Side-chain replacements in a minibinder against a MoaD/ThiS family protein

The target is a MoaD/ThiS family protein from a Candidatus Bathyarchaeota archaeon.

Target sequence: MELSSGSLSGDPMPIRVRVLLLGTFREASGRGEVELRLSTPKATVADVVGELVRAMGERLRRELIDPLSGTPLPTALILLNGVEINNLEGLETEILDGDTLTLLPVVHGG

Starting binder sequence: PPSEEDLSEEEFKKFDDVLVQGILFYLKQRRESPKGEGPSREELREFIKEQIKKVGLEEEYVDLALKIVEEIINQ

A model of the two together, with the target as the first chain:
Amino acid sequence: MELSSGSLSGDPMPIRVRVLLLGTFREASGRGEVELRLSTPKATVADVVGELVRAMGERLRRELIDPLSGTPLPTALILLNGVEINNLEGLETEILDGDTLTLLPVVHGG
Amino acid sequence: PPSEEDLSEEEFKKFDDVLVQGILFYLKQRRESPKGEGPSREELREFIKEQIKKVGLEEEYVDLALKIVEEIINQ
Repeated sequence: MELSSGSLSGDPMPIRVRVLLLGTFREASGRGEVELRLSTPKATVADVVGELVRAMGERLRRELIDPLSGTPLPTALILLNGVEINNLEGLETEILDGDTLTLLPVVHGG
Repeated sequence: PPSEEDLSEEEFKKFDDVLVQGILFYLKQRRESPKGEGPSREELREFIKEQIKKVGLEEEYVDLALKIVEEIINQ
């Protein structure tokens, strides 16, 4: 009997994340800001970076993702709501709906 | 008021570098502070003014850069 919906109340809302891109990341993507939506009950910083690269294209991927490690850690300082992820759980830090993630290029030798 | 659209391609890259340096300055001060406090707004502004001058942009861009840095840090 196809009585009630197969769609129960409580279908997860997407996690929406505001991503800010600075310096060479802004140049490579052509944008300083993008909103991403992740259709998952839980997301990490790593998930957001993966979706960002998928959404924004090859130029950003080449600037952001270190080809040796496959991660943004060697090339980017990453802030979650103004807090460095090194002070949290790194790439495994949980992302909540409405969070802002900021990516800055790393400059060595200051 | 000045806008990013007024900047040449080369000036735009310098402006972005100022933003990056301003954020790094803020984070360093916060990291080094015993109470986890960043610089005051005026200290941040003076640092940004120095960066603007060093890269050769007009001083009128100082407050635009300050606004953007503050928006990023004060999430």

All structures and effects on binding described here are computed rather than measured, and may be mistaken.

The first design combines Phe12→Glu and Ile23→Tyr in the binder's first helix. Following these replacements, the binder is predicted to bind far more weakly. Originally, Phe12 lies against target Arg26 and Ile23 against target Leu104; afterwards, the binder cannot be placed reliably. Glutamate might pair with arginine but gives up a broad ring, and tyrosine may be too bulky beside Leu104. Either could be responsible. The starting sequence remains the running best.

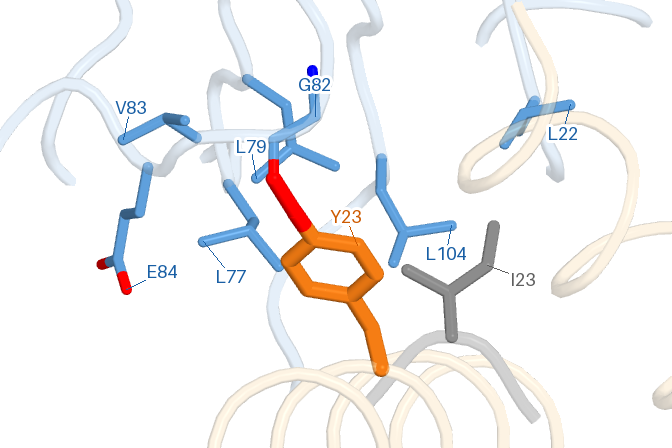
Ile23→Tyr near target Leu79 and Leu104, with the old side chain gray, the new one orange and target residues blue. Here and below, any dashes link polar atoms that lie close in one sampled model; the description keeps to bonds found in a majority of the models.

The next design pairs Leu24→Lys in the first helix with Ile72→Tyr in the third. If these are introduced, binding is expected to weaken greatly. Leu24 only grazes target Leu77, whereas lysine hydrogen-bonds to the backbone of target Pro105, Val106 and Val107. Tyrosine keeps Ile72's contact with target Leu22 but exchanges Thr102 for Leu20. Binder Val20 shifts from target Leu104 to Leu22, and binder Asp16 leaves target Gly23. The new hydrogen bonds apparently cannot offset the disturbed packing, and neither replacement is kept.

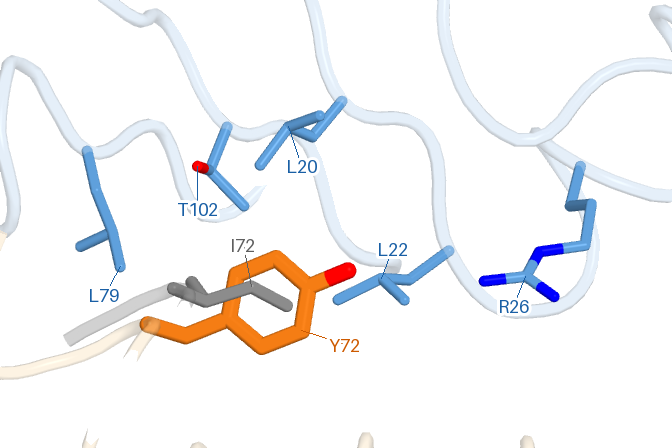
Ile72→Tyr beside target Leu20, Leu22 and Thr102.

When you put Leu24→Phe into the binder, predicted affinity rises. The ring rests against target Leu77, which leucine hardly reaches. Binder Val20 also gains contact with target Leu22, while binder Glu4 loses its salt bridge to target Arg26, and binder Asp16 and Ile72 lose their packing against target Gly23 and Leu22, respectively. In this setting, covering more of the target's nonpolar surface seems to outweigh those losses. This design becomes the running best.

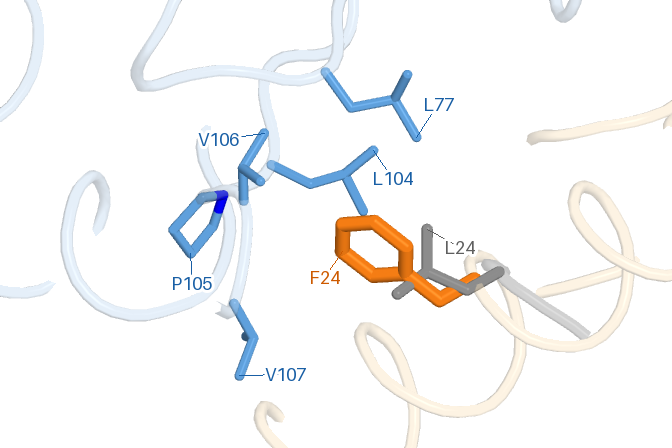
Leu24→Phe beside target Leu77, Leu104, Pro105 and Val106.

Following Phe12→Ile and Ile72→Leu, the binder is predicted to bind more weakly than the running best. Ile12 still meets target Arg26, now joined by binder Asp16. However, Ile72 sits snugly against target Leu20 and Thr102, and leucine only skims that area. Binder Leu27 also loses target Leu79, and binder Arg31 loses its salt bridge to target Glu84. Leucine's different branching may fit these strands less well, though the missing ring at position 12 could matter too. Both replacements are dropped.

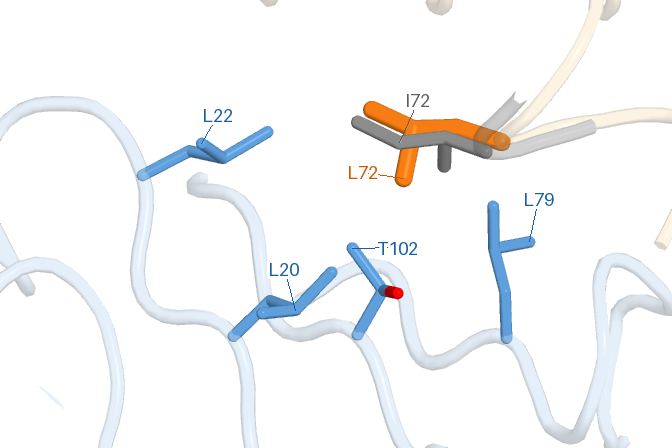
Ile72→Leu among target Leu20, Leu22, Leu79 and Thr102.

If Ile73→Glu is introduced into the binder's third helix, binding is expected to weaken sharply. Isoleucine just brushes target Gly82, while glutamate makes fuller contact with it. Binder Asp16 gains packing against target Gly23 and Arg26, and binder Val20 loses target Leu22. These shifts do not readily explain so large a drop. One possibility is the cost of drawing a carboxylate out of water with no positive partner. Ile73 stays.

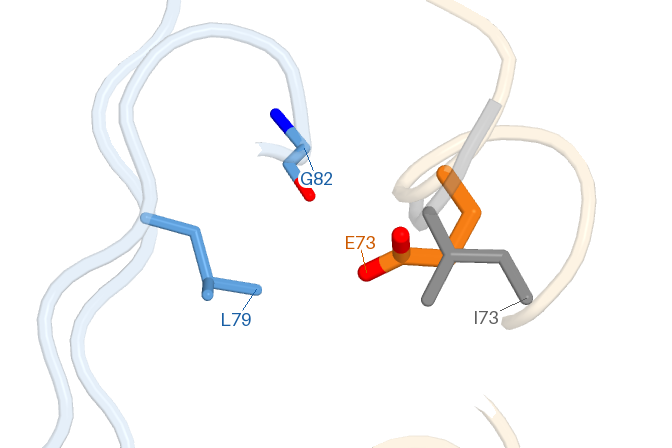
Ile73→Glu near target Leu79 and Gly82.

When you put Ile23→Arg and Ile72→Leu into the binder, predicted affinity falls steeply. In the running best, Ile23 covers target Leu104 and Ile72 meets target Leu20 and Thr102; the new design has no dependable bound arrangement. A long, charged arginine is probably a poor partner for leucine, but Leu72 has already appeared in a losing design, so the blame cannot be divided. Both isoleucines remain.

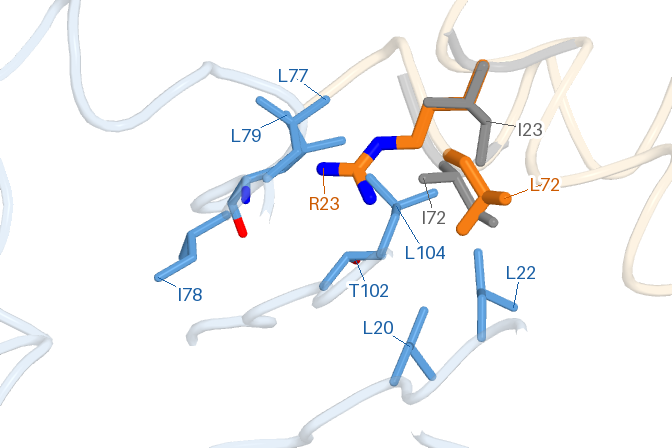
Ile23→Arg and Ile72→Leu, laid onto the earlier design's pose, near target Leu20, Leu79, Thr102 and Leu104.

Following Val20→Thr in the first helix, the binder is modelled to bind more weakly. Valine presses against target Leu22, whereas threonine makes only glancing contact with target Leu22, Gly23 and Leu104. The two side chains have nearly the same shape, with a hydroxyl replacing a methyl group, so the comparison suggests that this spot needs a nonpolar surface. Val20 is retained.

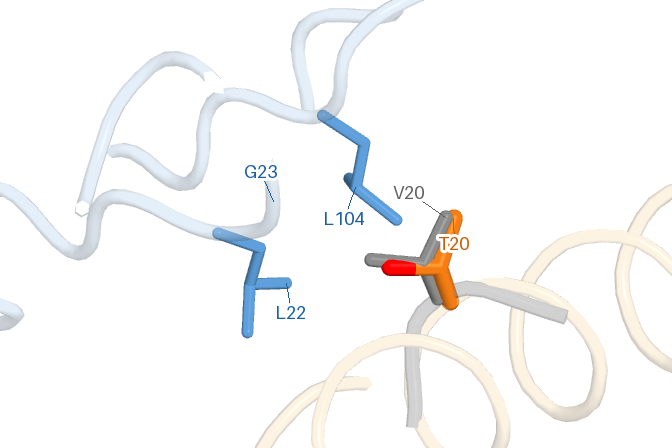
Val20→Thr beside target Leu22, Gly23 and Leu104.

If Lys13→Arg and Val20→Phe are introduced, binding is predicted to become much weaker. Binder position 13, in the first helix, stays positive and only lightly touches target Glu27 either way. The visible change is at position 20, where the ring lies against target Leu104 and Pro105 instead of Leu22. Phenylalanine may be too large for valine's place, although it is not tested alone. The running best is unchanged.

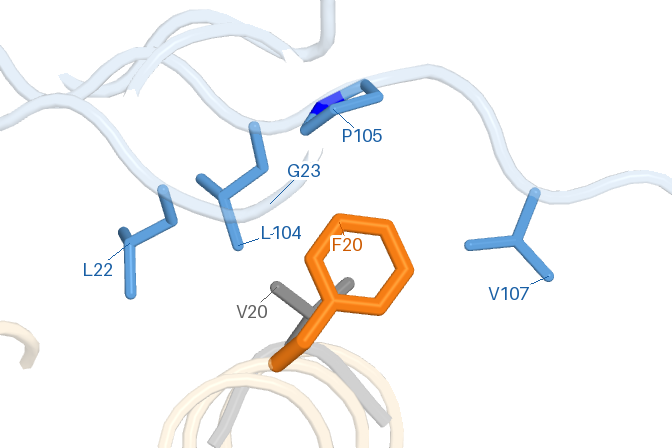
Val20→Phe near target Leu22, Leu104 and Pro105.

When you put Ile23→Gln into the binder, computed affinity drops a long way. Isoleucine rests on target Leu104, but with glutamine no convincing complex emerges. Because this replacement stands alone, it shows that a change at position 23 is enough to undo the modelled interface. The likely reason is that a polar amide gives up hydrogen bonds to water and gets none back from leucine. Ile23 stays.

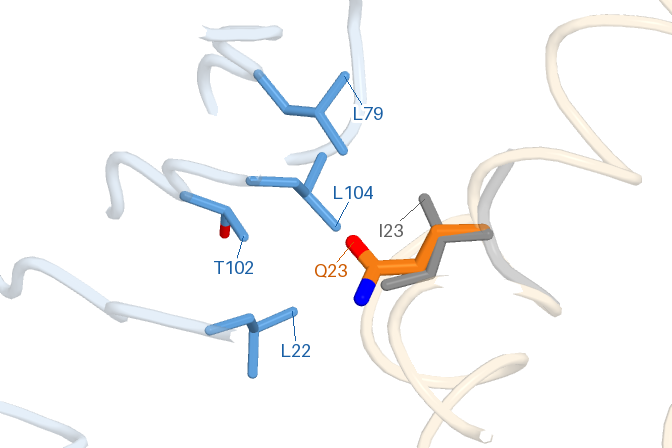
Ile23→Gln, laid onto the earlier design's pose, among target Leu22, Leu79, Thr102 and Leu104.

Following Phe12→Tyr and Ile73→Val, the binder is predicted to bind more strongly. Tyrosine lies against target Arg26 as phenylalanine does, and valine, like isoleucine, only brushes target Gly82. Both changes are conservative: one adds a hydroxyl to a ring, and the other trims a carbon from a nonpolar side chain. The contacts neither explain the gain nor show which replacement supplies it. Both enter the running best, alongside Phe24.

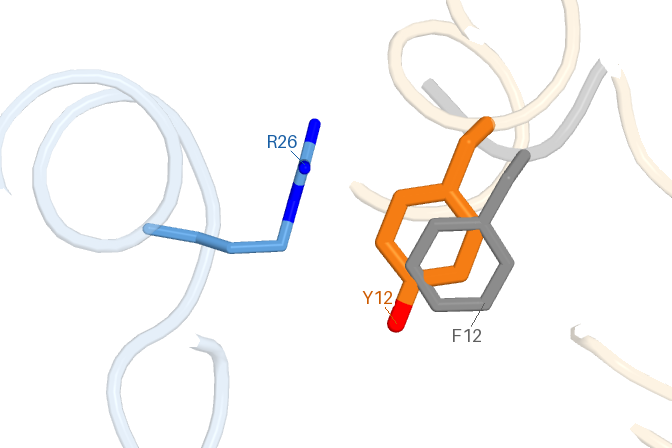
Phe12→Tyr beside target Arg26.

If Tyr12→Phe and Leu19→Phe are introduced into the first helix, binding is expected to weaken greatly. Position 12 still meets target Arg26 and position 19 still meets target Leu22, but binder Leu27 loses its packing against target Glu84. A bulkier residue at 19 may nudge the helix out of position, or the tyrosine hydroxyl may be missed; this pair cannot separate the two. Tyr12 and Leu19 are kept.

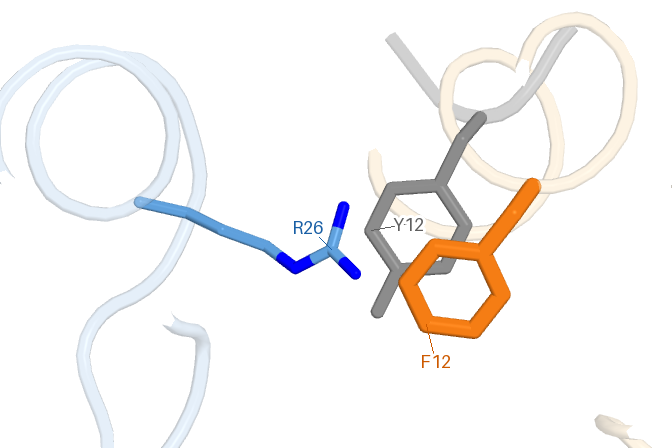
Tyr12→Phe beside target Arg26.

When you put Lys14→Arg and Leu27→Val into the first helix, predicted affinity rises. Neither residue at position 14 has a lasting contact with the target. Leu27 touches target Leu77, Leu79 and Glu84, and the shorter valine gives up Leu79. Meanwhile, binder Phe24 gains target Pro105 and Val106, and binder Gln75 trades target Thr100 for Gly82. A smaller side chain may let the helix settle more closely, though an indirect contribution from Arg14 remains possible. Both replacements join the running best.

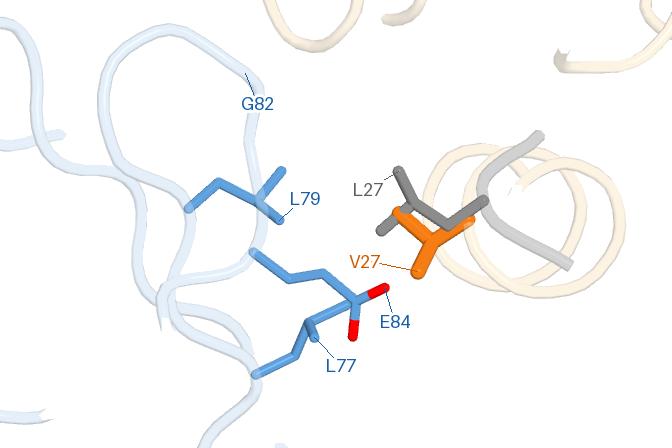
Leu27→Val among target Leu77, Leu79, Gly82 and Glu84.

Following Tyr12→Met and Ile23→Arg, the binder is expected to bind far more weakly. Tyr12 and Ile23 normally meet target Arg26 and Leu104, respectively, but this design's placement is too uncertain for its contacts to be read. Methionine removes the ring, and arginine again brings charge to a nonpolar patch. The result fits the earlier failures at position 23 without isolating that position. Neither replacement is carried forward.

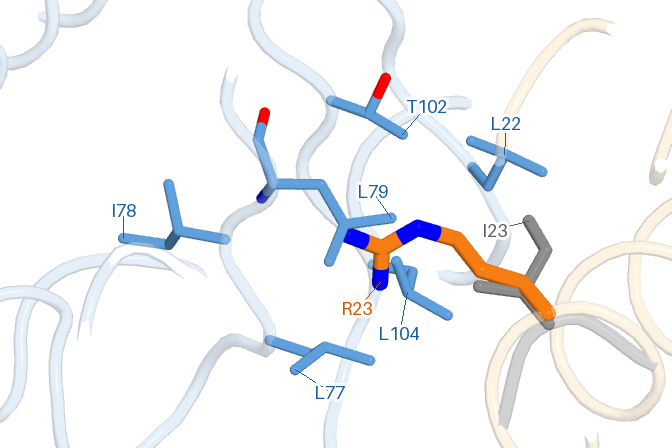
Ile23→Arg, laid onto the earlier design's pose, near target Leu22, Leu77, Leu79 and Leu104.

If Asp16→Glu and Val27→Tyr are introduced into the first helix, predicted binding weakens severely. Asp16 touches target Leu22 and hydrogen-bonds to the backbone of target Gly23, while Val27 fits against target Leu77 and Glu84. With both enlarged, no trustworthy complex is found. Glutamate's extra carbon could spoil the hydrogen-bond geometry, and tyrosine could crowd a space that suits valine. The running best stands.

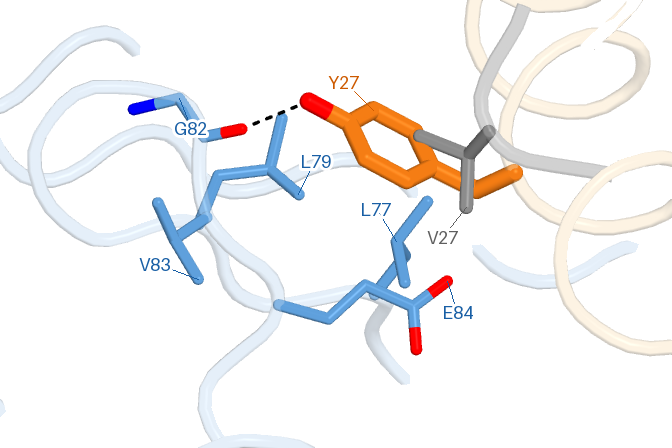
Val27→Tyr near target Leu77, Leu79 and Glu84.

When you put Lys13→Glu into the binder, predicted affinity roughly holds. Lysine scarcely reaches target Glu27, and glutamate now places a like charge near it. Repulsion might be expected, but flexible side chains at the edge of an interface can be screened by water, which may be why the reversal matters little. With no clear gain, Lys13 stays.

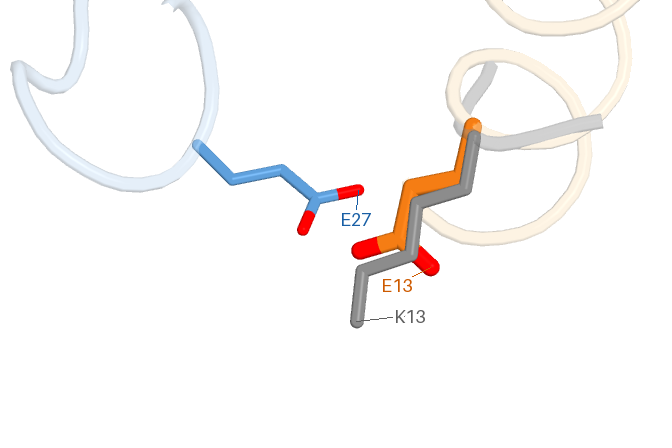
Lys13→Glu beside target Glu27.

Following Phe24→Leu, the binder is predicted to bind about as strongly as before. Phenylalanine spans target Leu77, Leu104, Pro105 and Val106, while leucine retains only Leu104, so the contacts do not explain the tie. The ring's earlier advantage may depend on its surroundings, which have since changed at binder positions 12, 14, 27 and 73. Phe24 is retained.

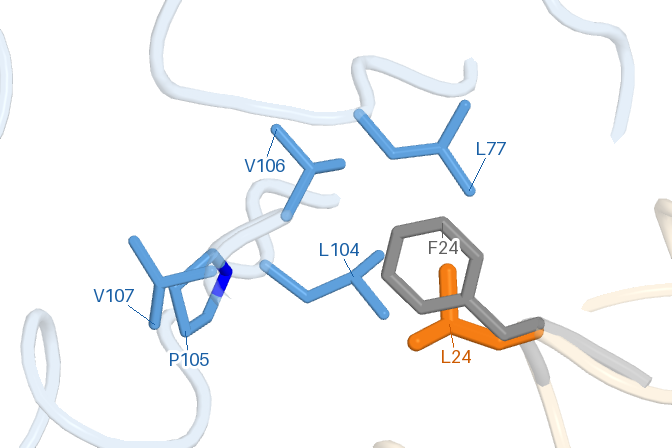
Phe24→Leu beside target Leu77, Leu104, Pro105 and Val106.

The best design overall carries Phe12→Tyr, Lys14→Arg, Leu24→Phe, Leu27→Val and Ile73→Val. It is predicted to bind far better than the starting binder, and its interface is modelled with confidence.

Final binder sequence: PPSEEDLSEEEYKRFDDVLVQGIFFYVKQRRESPKGEGPSREELREFIKEQIKKVGLEEEYVDLALKIVEEIVNQ

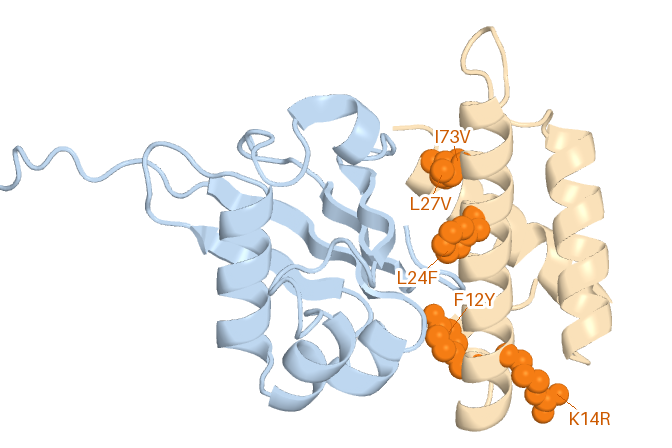
The whole final complex, with the target pale blue, the binder pale orange and the side chains that differ from the start as orange spheres.

For this target, the predictions favor a helix that lays closely fitting nonpolar side chains over target Leu22, Leu77 and Leu104. On the binder, that means isoleucine at 23, valine at 20, leucine at 19 and a compact residue such as valine at 27. Position 24 takes phenylalanine, although leucine does about as well in the final setting. From the third helix, Ile72 covers target Leu20 and Thr102.

Around this center, the favored binder has an aromatic Tyr12 against target Arg26, Asp16 and Arg30 hydrogen-bonding to the backbone of target Gly23 and Gly82, respectively, and Arg31 forming a salt bridge with target Glu84. Its Gln75 rests on target Asn81 and Gly82, and its position 13 tolerates either charge. The predictions argue most directly against polar residues at binder positions 20 and 23 and a negative charge at 73. Large rings at 19, 20, 23, 27 and 72 also look best avoided, though that evidence comes only from paired replacements.